The target is chloroplast translation initiation factor IF-1: MKKQNLIDMEGTVTESLPNATFRACLDNGCQVLTHISGRMRRSYIRILPGDRVRVELSPYDLTKGRIIYRLRSRHTNNSQ

The starting binder is a nanobody: EVQLVESGGGLVQTGGSLRLSCTASGSISRFGIMGWYRQVPGTQYELVAGIFSDGITFYEDSVKGRFTISRDNAKNTLYLQMNSLKPEDTGMYYCAGVLIGSVRQSWGQGTQVTVSS

In silico complex, binder last:
Amino acid sequence: MKKQNLIDMEGTVTESLPNATFRACLDNGCQVLTHISGRMRRSYIRILPGDRVRVELSPYDLTKGRIIYRLRSRHTNNSQ
Amino acid sequence: EVQLVESGGGLVQTGGSLRLSCTASGSISRFGIMGWYRQVPGTQYELVAGIFSDGITFYEDSVKGRFTISRDNAKNTLYLQMNSLKPEDTGMYYCAGVLIGSVRQSWGQGTQVTVSS
Repeated sequence: MKKQNLIDMEGTVTESLPNATFRACLDNGCQVLTHISGRMRRSYIRILPGDRVRVELSPYDLTKGRIIYRLRSRHTNNSQ
Repeated sequence: EVQLVESGGGLVQTGGSLRLSCTASGSISRFGIMGWYRQVPGTQYELVAGIFSDGITFYEDSVKGRFTISRDNAKNTLYLQMNSLKPEDTGMYYCAGVLIGSVRQSWGQGTQVTVSS
């Protein structure tokens, strides 16, 4: 099975910044500066600190990325 | 502040191999992401290969199967083994890394790789 350009990673948004940008901490511990994708922006998807997101890292600068998907919380209360 | 220094570049014929090294002035275990970029004449910088702190690697499509990135935390060194080199691999190669907890990327000064026909 081949994986093509596996440069996506899940992370947690840590901070909202001006101009629709966000800091996120990827699951490997790295911090990246992100902006939301054009699709998410047109859909008025709101990103808040604590949200889980999928981030596509820039092939030009690994400190930069694009939030391409807001993940749903798997922990909305079905745990005690 | 961590400095990165590349070595191992040079002239090589098509089909040849080179091994690039990147040593850090501090511990490379502090980097959550490290990688090699290249600037091929007439193009912008591109990430050639990357390695995350958990060991997951990433390669640009044109180098898959020919290049291998690795890190040796005990020797404080990042490597790029380049096999089956082609003229289009010619360029300036830069070691880069992002420290855990930071959004700043550290860069080396670069090492020239030239692949002759």

The site combines strands and loops of the target. The binder's CDR2 rests on target Ile7, Met9 and Leu57, while CDR1 and CDR3 cover target Gly29 to Gln31, Leu62 and Thr63. Framework residues meet the target loop at Pro59, Tyr60 and Leu62. Numbering runs sequentially along each chain and follows no antibody scheme.

All structures and effects on binding here are a prediction model's plausible guesses, not measurements. Each mutant is compared with the parent sequence, meaning the best design so far.

## Mutant 1: positions 59 and 100

With Tyr59 to Met and Ile100 to Thr, the nanobody is predicted to bind worse than the parent sequence. Binder Tyr59 only grazes target Asn5, whereas Ile100 lies against target Gly29. Glycine leaves its backbone exposed, and the smaller, more polar threonine may cover it less well. The mutant has no reliable pose in which to check this.

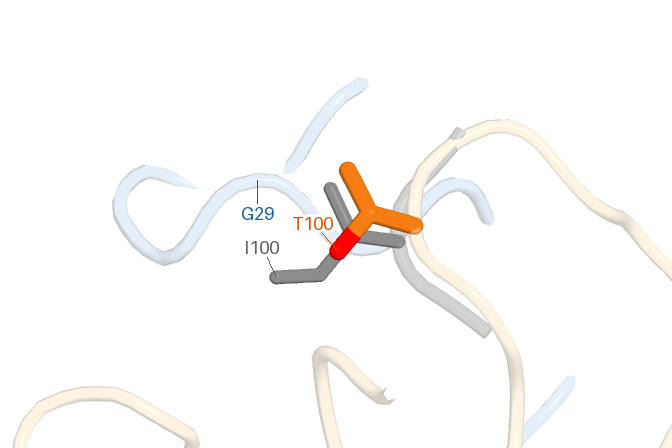
Ile100 to Thr near target Gly29, with the old side chain gray, the new one orange and the target blue. Dashes in these pictures mark polar contacts in a single prediction; the discussion ignores those that don't recur across predictions.

## Mutant 2: positions 58 and 100

If the binder acquires Phe58 to Met and Ile100 to Thr, the complex is expected to be less stable. The Phe58 ring in CDR2 sits on target Ile7, and a flexible methionine may replace it poorly, though the new contacts are uncertain. Thr100 is common to both losses so far, but is never tested alone.

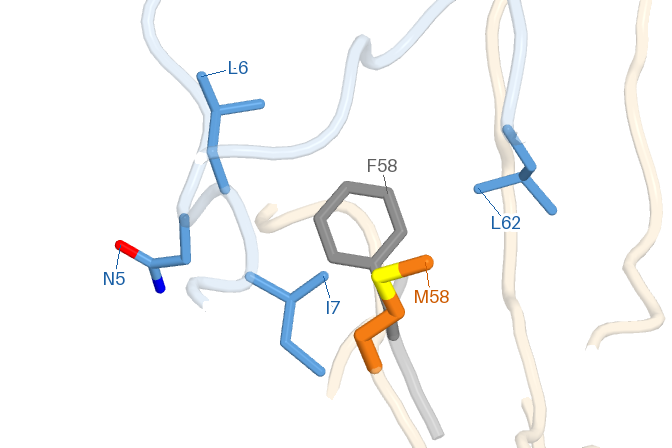
Phe58 to Met beside target Asn5, Leu6, Ile7 and Leu62.

## Mutant 3: position 33

Ile33 to Ser lowers the computed affinity relative to the parent sequence. This CDR1 isoleucine nestles against target Cys30 and Leu62, and with serine the binder cannot be placed confidently. I infer that a small hydroxyl side chain is a poor match for this nonpolar patch.

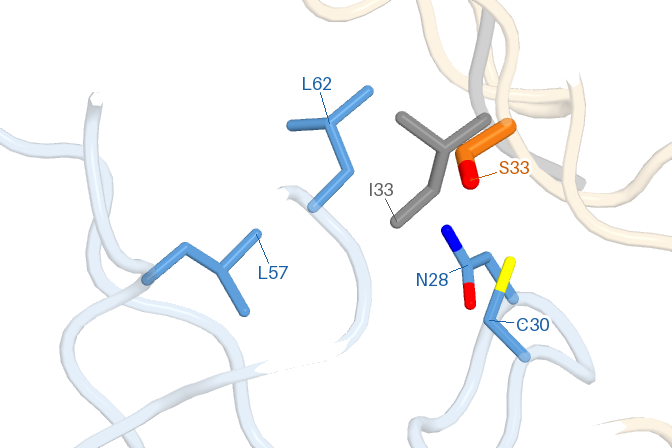
Ile33 to Ser among target Asn28, Cys30, Leu57 and Leu62.

## Mutant 4: positions 32 and 105

Gly32 to Ser with Gln105 to Lys gives a worse predicted binder. Binder Gly32 skims target Asn28 and Cys30, while Gln105 hydrogen-bonds to the backbone of target Leu62. Lysine may fail to reproduce the amide's bond, or serine may crowd CDR1; no dependable pose emerges to separate these ideas.

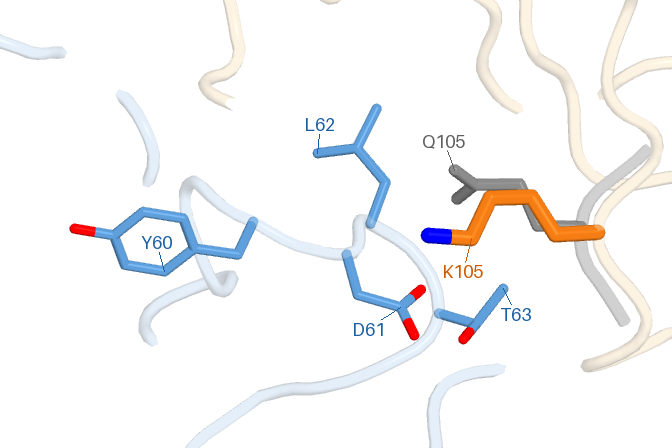
Gln105 to Lys, overlaid on the parent's pose, with target Tyr60, Asp61, Leu62 and Thr63.

## Mutant 5: positions 32 and 98

Given Gly32 to Lys and Val98 to Ile, the modelled complex is less stable. Val98 in CDR3 already fits against target Leu62 and Thr63. Both substitutions add bulk close to the target, so crowding is plausible, although the mutant's placement is unresolved. The starting design remains the parent sequence.

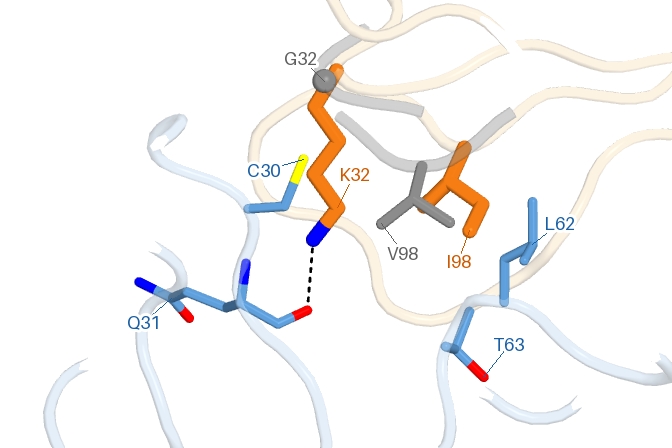
Val98 to Ile and Gly32 to Lys with target Cys30, Gln31, Leu62 and Thr63.

## Mutant 6: positions 52 and 58

With Phe52 to Val and Phe58 to Trp, predicted affinity improves, and both substitutions are carried forward. Where Phe58 meets only target Ile7, tryptophan spreads over Gln4, Leu6 and Ile7 and hydrogen-bonds to the Asn5 backbone. Its indole offers a broader face and an NH donor that phenylalanine lacks. Binder Val52 keeps target Met9 but gives up Leu57.

Elsewhere, binder Ile33 reaches target Met9, and binder Tyr59 and Asp61 engage target Gln4. The tryptophan's contacts are suggestive, but this pair cannot apportion the gain.

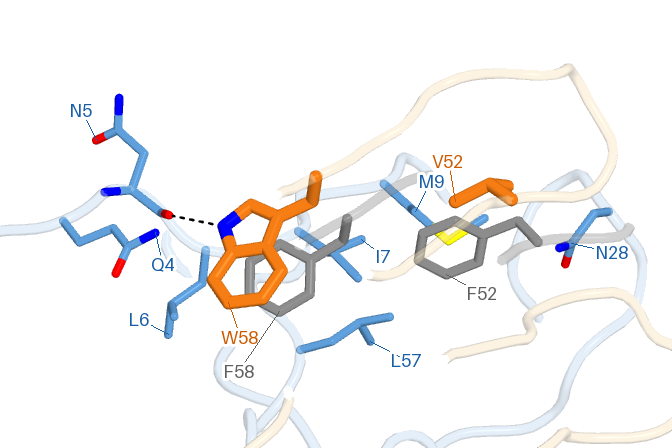
Phe58 to Trp and Phe52 to Val with target Gln4 to Ile7, Met9 and Leu57.

## Mutant 7: positions 102 and 103

Ser102 to Ala with Val103 to Tyr makes a better predicted binder, which becomes the parent sequence. In CDR3, residue 102 brushes target Gln31 either way. Tyr103 keeps valine's contact with Gln31 and extends to target Arg23, whose long side chain can lie along a ring.

Meanwhile, binder Ile33 leaves target Leu62, and backbone hydrogen bonds disappear between binder Leu47 and target Pro59, and binder Gly101 and target Gly29. Either substitution could account for the net gain.

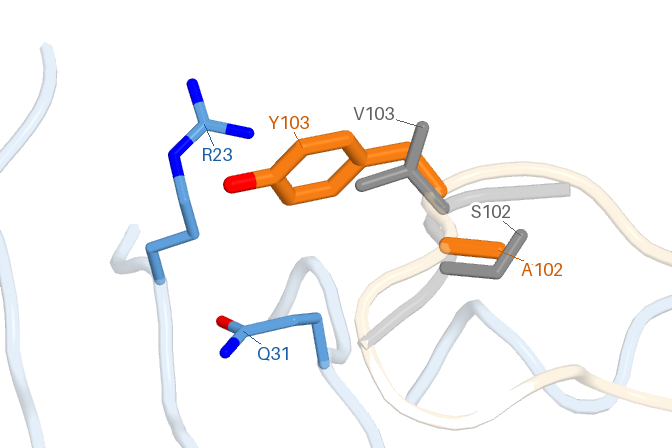
Val103 to Tyr and Ser102 to Ala beside target Arg23 and Gln31.

## Mutant 8: position 104

If the binder takes Arg104 to Gln, the complex is expected to be about as stable as before. Both residues make only glancing contact with target Thr63, so the positive charge seems dispensable. The parent sequence keeps arginine.

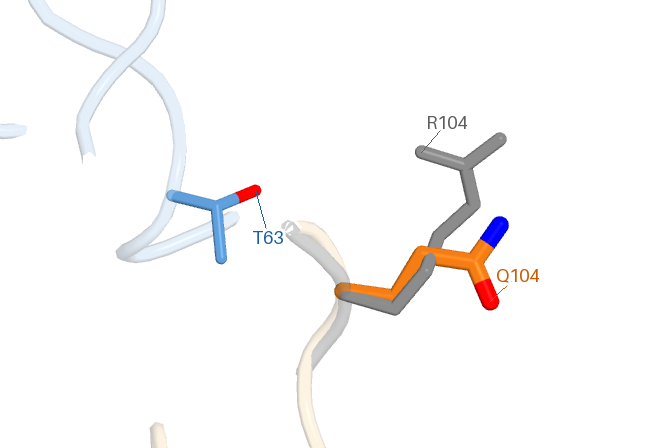
Arg104 to Gln near target Thr63.

## Mutant 9: positions 33 and 100

With Ile33 to Ala and Ile100 to Arg, computed affinity falls steeply. Binder Ile33 presses on target Met9 and Cys30, whereas alanine hardly reaches Cys30 and Leu62. Arg100 still covers target Gly29, but binder Tyr59 loses its backbone hydrogen bond to target Gln4. Lost nonpolar packing at 33 would agree with the serine result, though the new charge may also cost something.

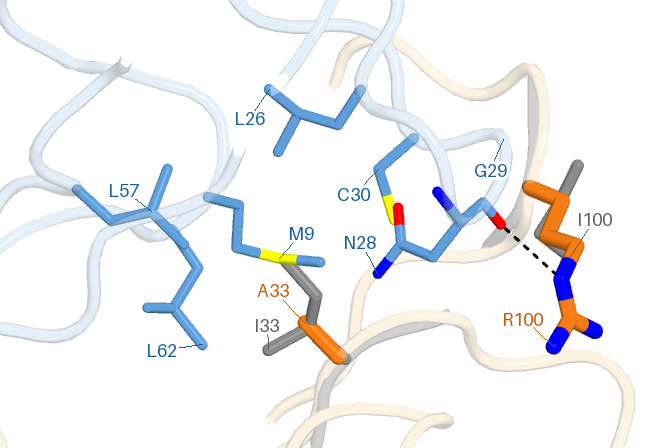
Ile33 to Ala and Ile100 to Arg with target Met9, Gly29, Cys30, Leu62 and their neighbours.

## Mutant 10: positions 32 and 33

The mutant carrying Gly32 to Ser and Ile33 to Trp is predicted to bind far worse than the parent sequence. In the parent, the Gly32 backbone hydrogen-bonds to target Asn28, next to where Ile33 meets target Met9 and Cys30. The mutant finds no convincing pose. Tryptophan may overfill the space, or serine may disturb a backbone geometry that suits glycine.

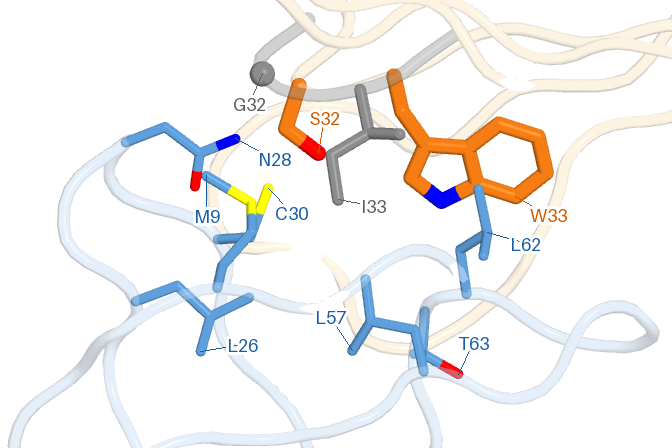
Ile33 to Trp and Gly32 to Ser amid target residues including Met9, Asn28, Cys30 and Leu57.

## Mutant 11: position 59

Tyr59 to Arg leaves the modelled complex about as stable as before and is not kept. This CDR2 position hydrogen-bonds to target Gln4 through its backbone, which arginine also does, probably explaining the tolerance. Binder Ile33 regains target Leu62 without evident benefit.

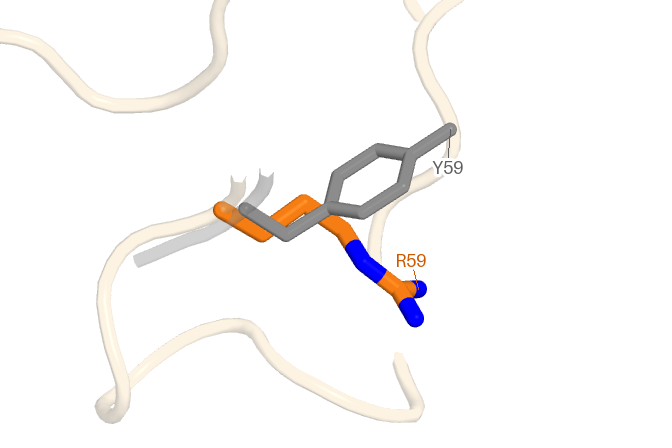
Tyr59 to Arg, with no target residue close enough to draw.

## Mutant 12: positions 59 and 104

For Tyr59 to Glu with Arg104 to Ala, predicted affinity is on par with the parent sequence, which stays unchanged. Glu59 preserves the backbone bond to target Gln4, so either charge appears acceptable here, and Ala104 still grazes target Thr63. Binder Ile33 recovers target Leu62 and binder Leu47 its bond to target Pro59, yet these extra contacts bring no clear gain.

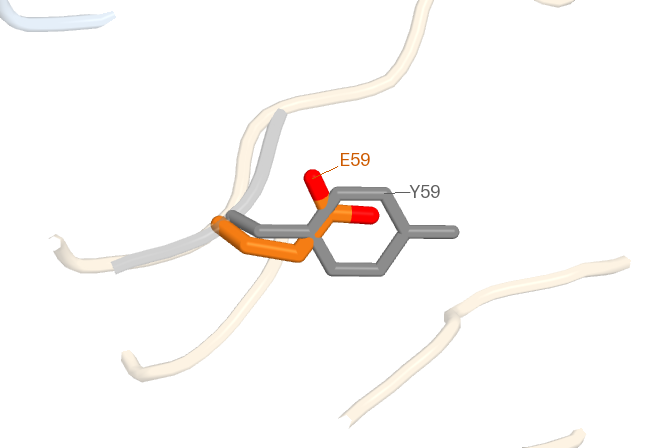
Tyr59 to Glu, with no target residue within drawing range.

## Mutant 13: position 59

Tyr59 to Gly yields a better predicted binder and joins the parent sequence. Glycine loses the backbone hydrogen bond and only skims target Gln4 and Asn5. Binder Trp58 also stops leaning on Gln4, and binder Asp61 loses a backbone bond to it. The contacts do not explain this improvement.

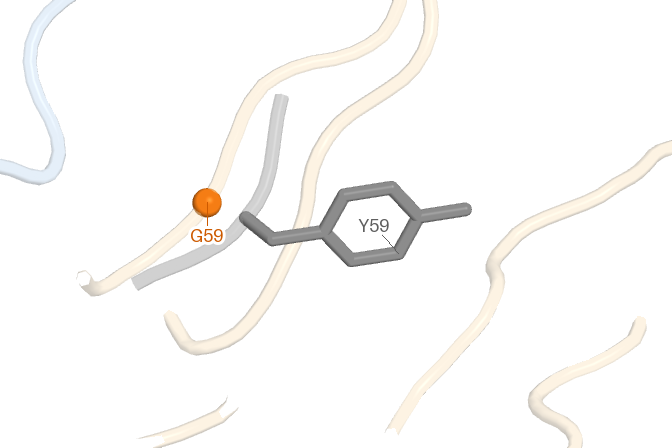
Tyr59 to Gly, with no target residue near enough to show.

## Mutant 14: positions 30 and 104

With Arg30 to Ser and Arg104 to Gln, the complex is expected to be about equally stable, and neither is retained. Binder residue 30 has no lasting target contact in either form, and 104 stays at the fringe of target Thr63. Both arginines appear peripheral.

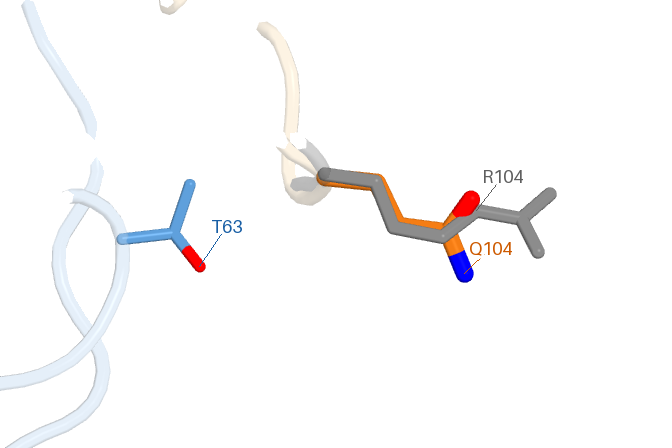
Arg104 to Gln alongside target Thr63.

## Mutant 15: position 58

Trp58 to Val sharply reduces the computed affinity. Tryptophan spans target Asn5, Leu6 and Ile7 and bonds to the Asn5 backbone; valine retains only Ile7. Binder Val98 also loses target Cys30, and a hydrogen bond gained between binder Gln44 and target Tyr60 does not compensate. This single substitution shows that Trp58 matters in the model, probably through its breadth and its NH.

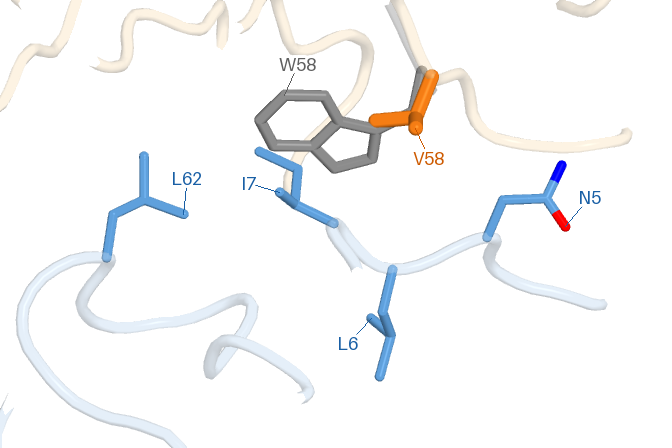
Trp58 to Val with target Asn5, Leu6, Ile7 and Leu62.

## Mutant 16: position 103

The Tyr103 to Ile mutant is predicted to bind about as well as the parent sequence, which keeps tyrosine. Tyr103 lies on target Arg23 and Gln31 and makes a backbone hydrogen bond to Thr63, while isoleucine merely brushes Arg23 and Thr63. Binder Tyr37 gains contact with target Tyr60, perhaps offsetting this. The ring therefore seems inessential, which cautions against crediting it for the gain in mutant 7.

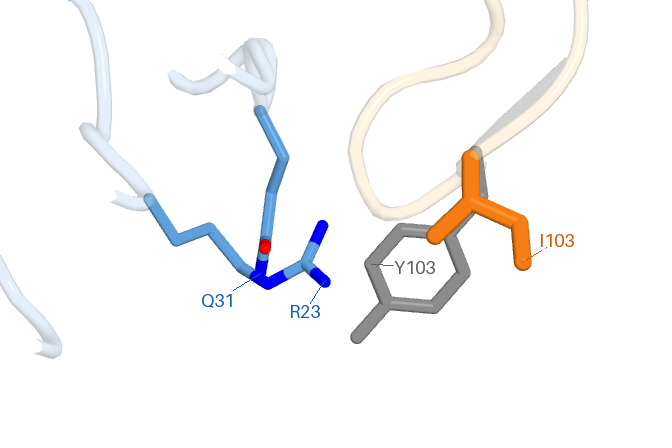
Tyr103 to Ile beside target Arg23 and Gln31.

## The resulting design

The best design carries Phe52 to Val, Phe58 to Trp, Tyr59 to Gly, Ser102 to Ala and Val103 to Tyr. It is predicted to bind far better than the start, with moderate confidence in the modelled interface.

Its sequence is: EVQLVESGGGLVQTGGSLRLSCTASGSISRFGIMGWYRQVPGTQYELVAGIVSDGITWGEDSVKGRFTISRDNAKNTLYLQMNSLKPEDTGMYYCAGVLIGAYRQSWGQGTQVTVSS

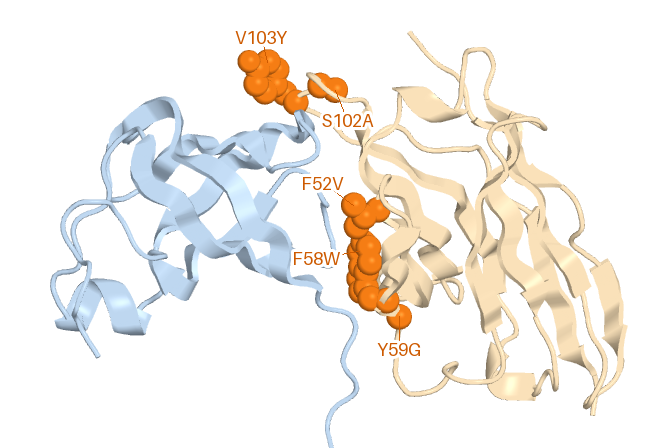
The final complex, with the target pale blue, the binder pale orange and the substituted side chains as orange spheres.

## What this target wants

The predictions most clearly favor tryptophan at binder position 58, covering target Asn5 to Ile7, and a medium-sized hydrophobic residue, isoleucine, at 33 against target Cys30. They also favor retaining binder Gly32, Val98, Ile100 and Gln105, which meet target Asn28 to Cys30, Leu62 and Thr63, although these are changed only in pairs. Framework Tyr37, Gln44 and Leu47 hold target Pro59 and Tyr60 but remain untested.

Elsewhere on the binder, valine suffices at 52 against target Met9, glycine is preferred at 59 for unclear reasons, and 103 accepts tyrosine or isoleucine. Neither 30 nor 104 needs a charge. The predictions argue against shrinking 33 or 58 and, more tentatively, against adding bulk at 32 or 33 or polarity at 100.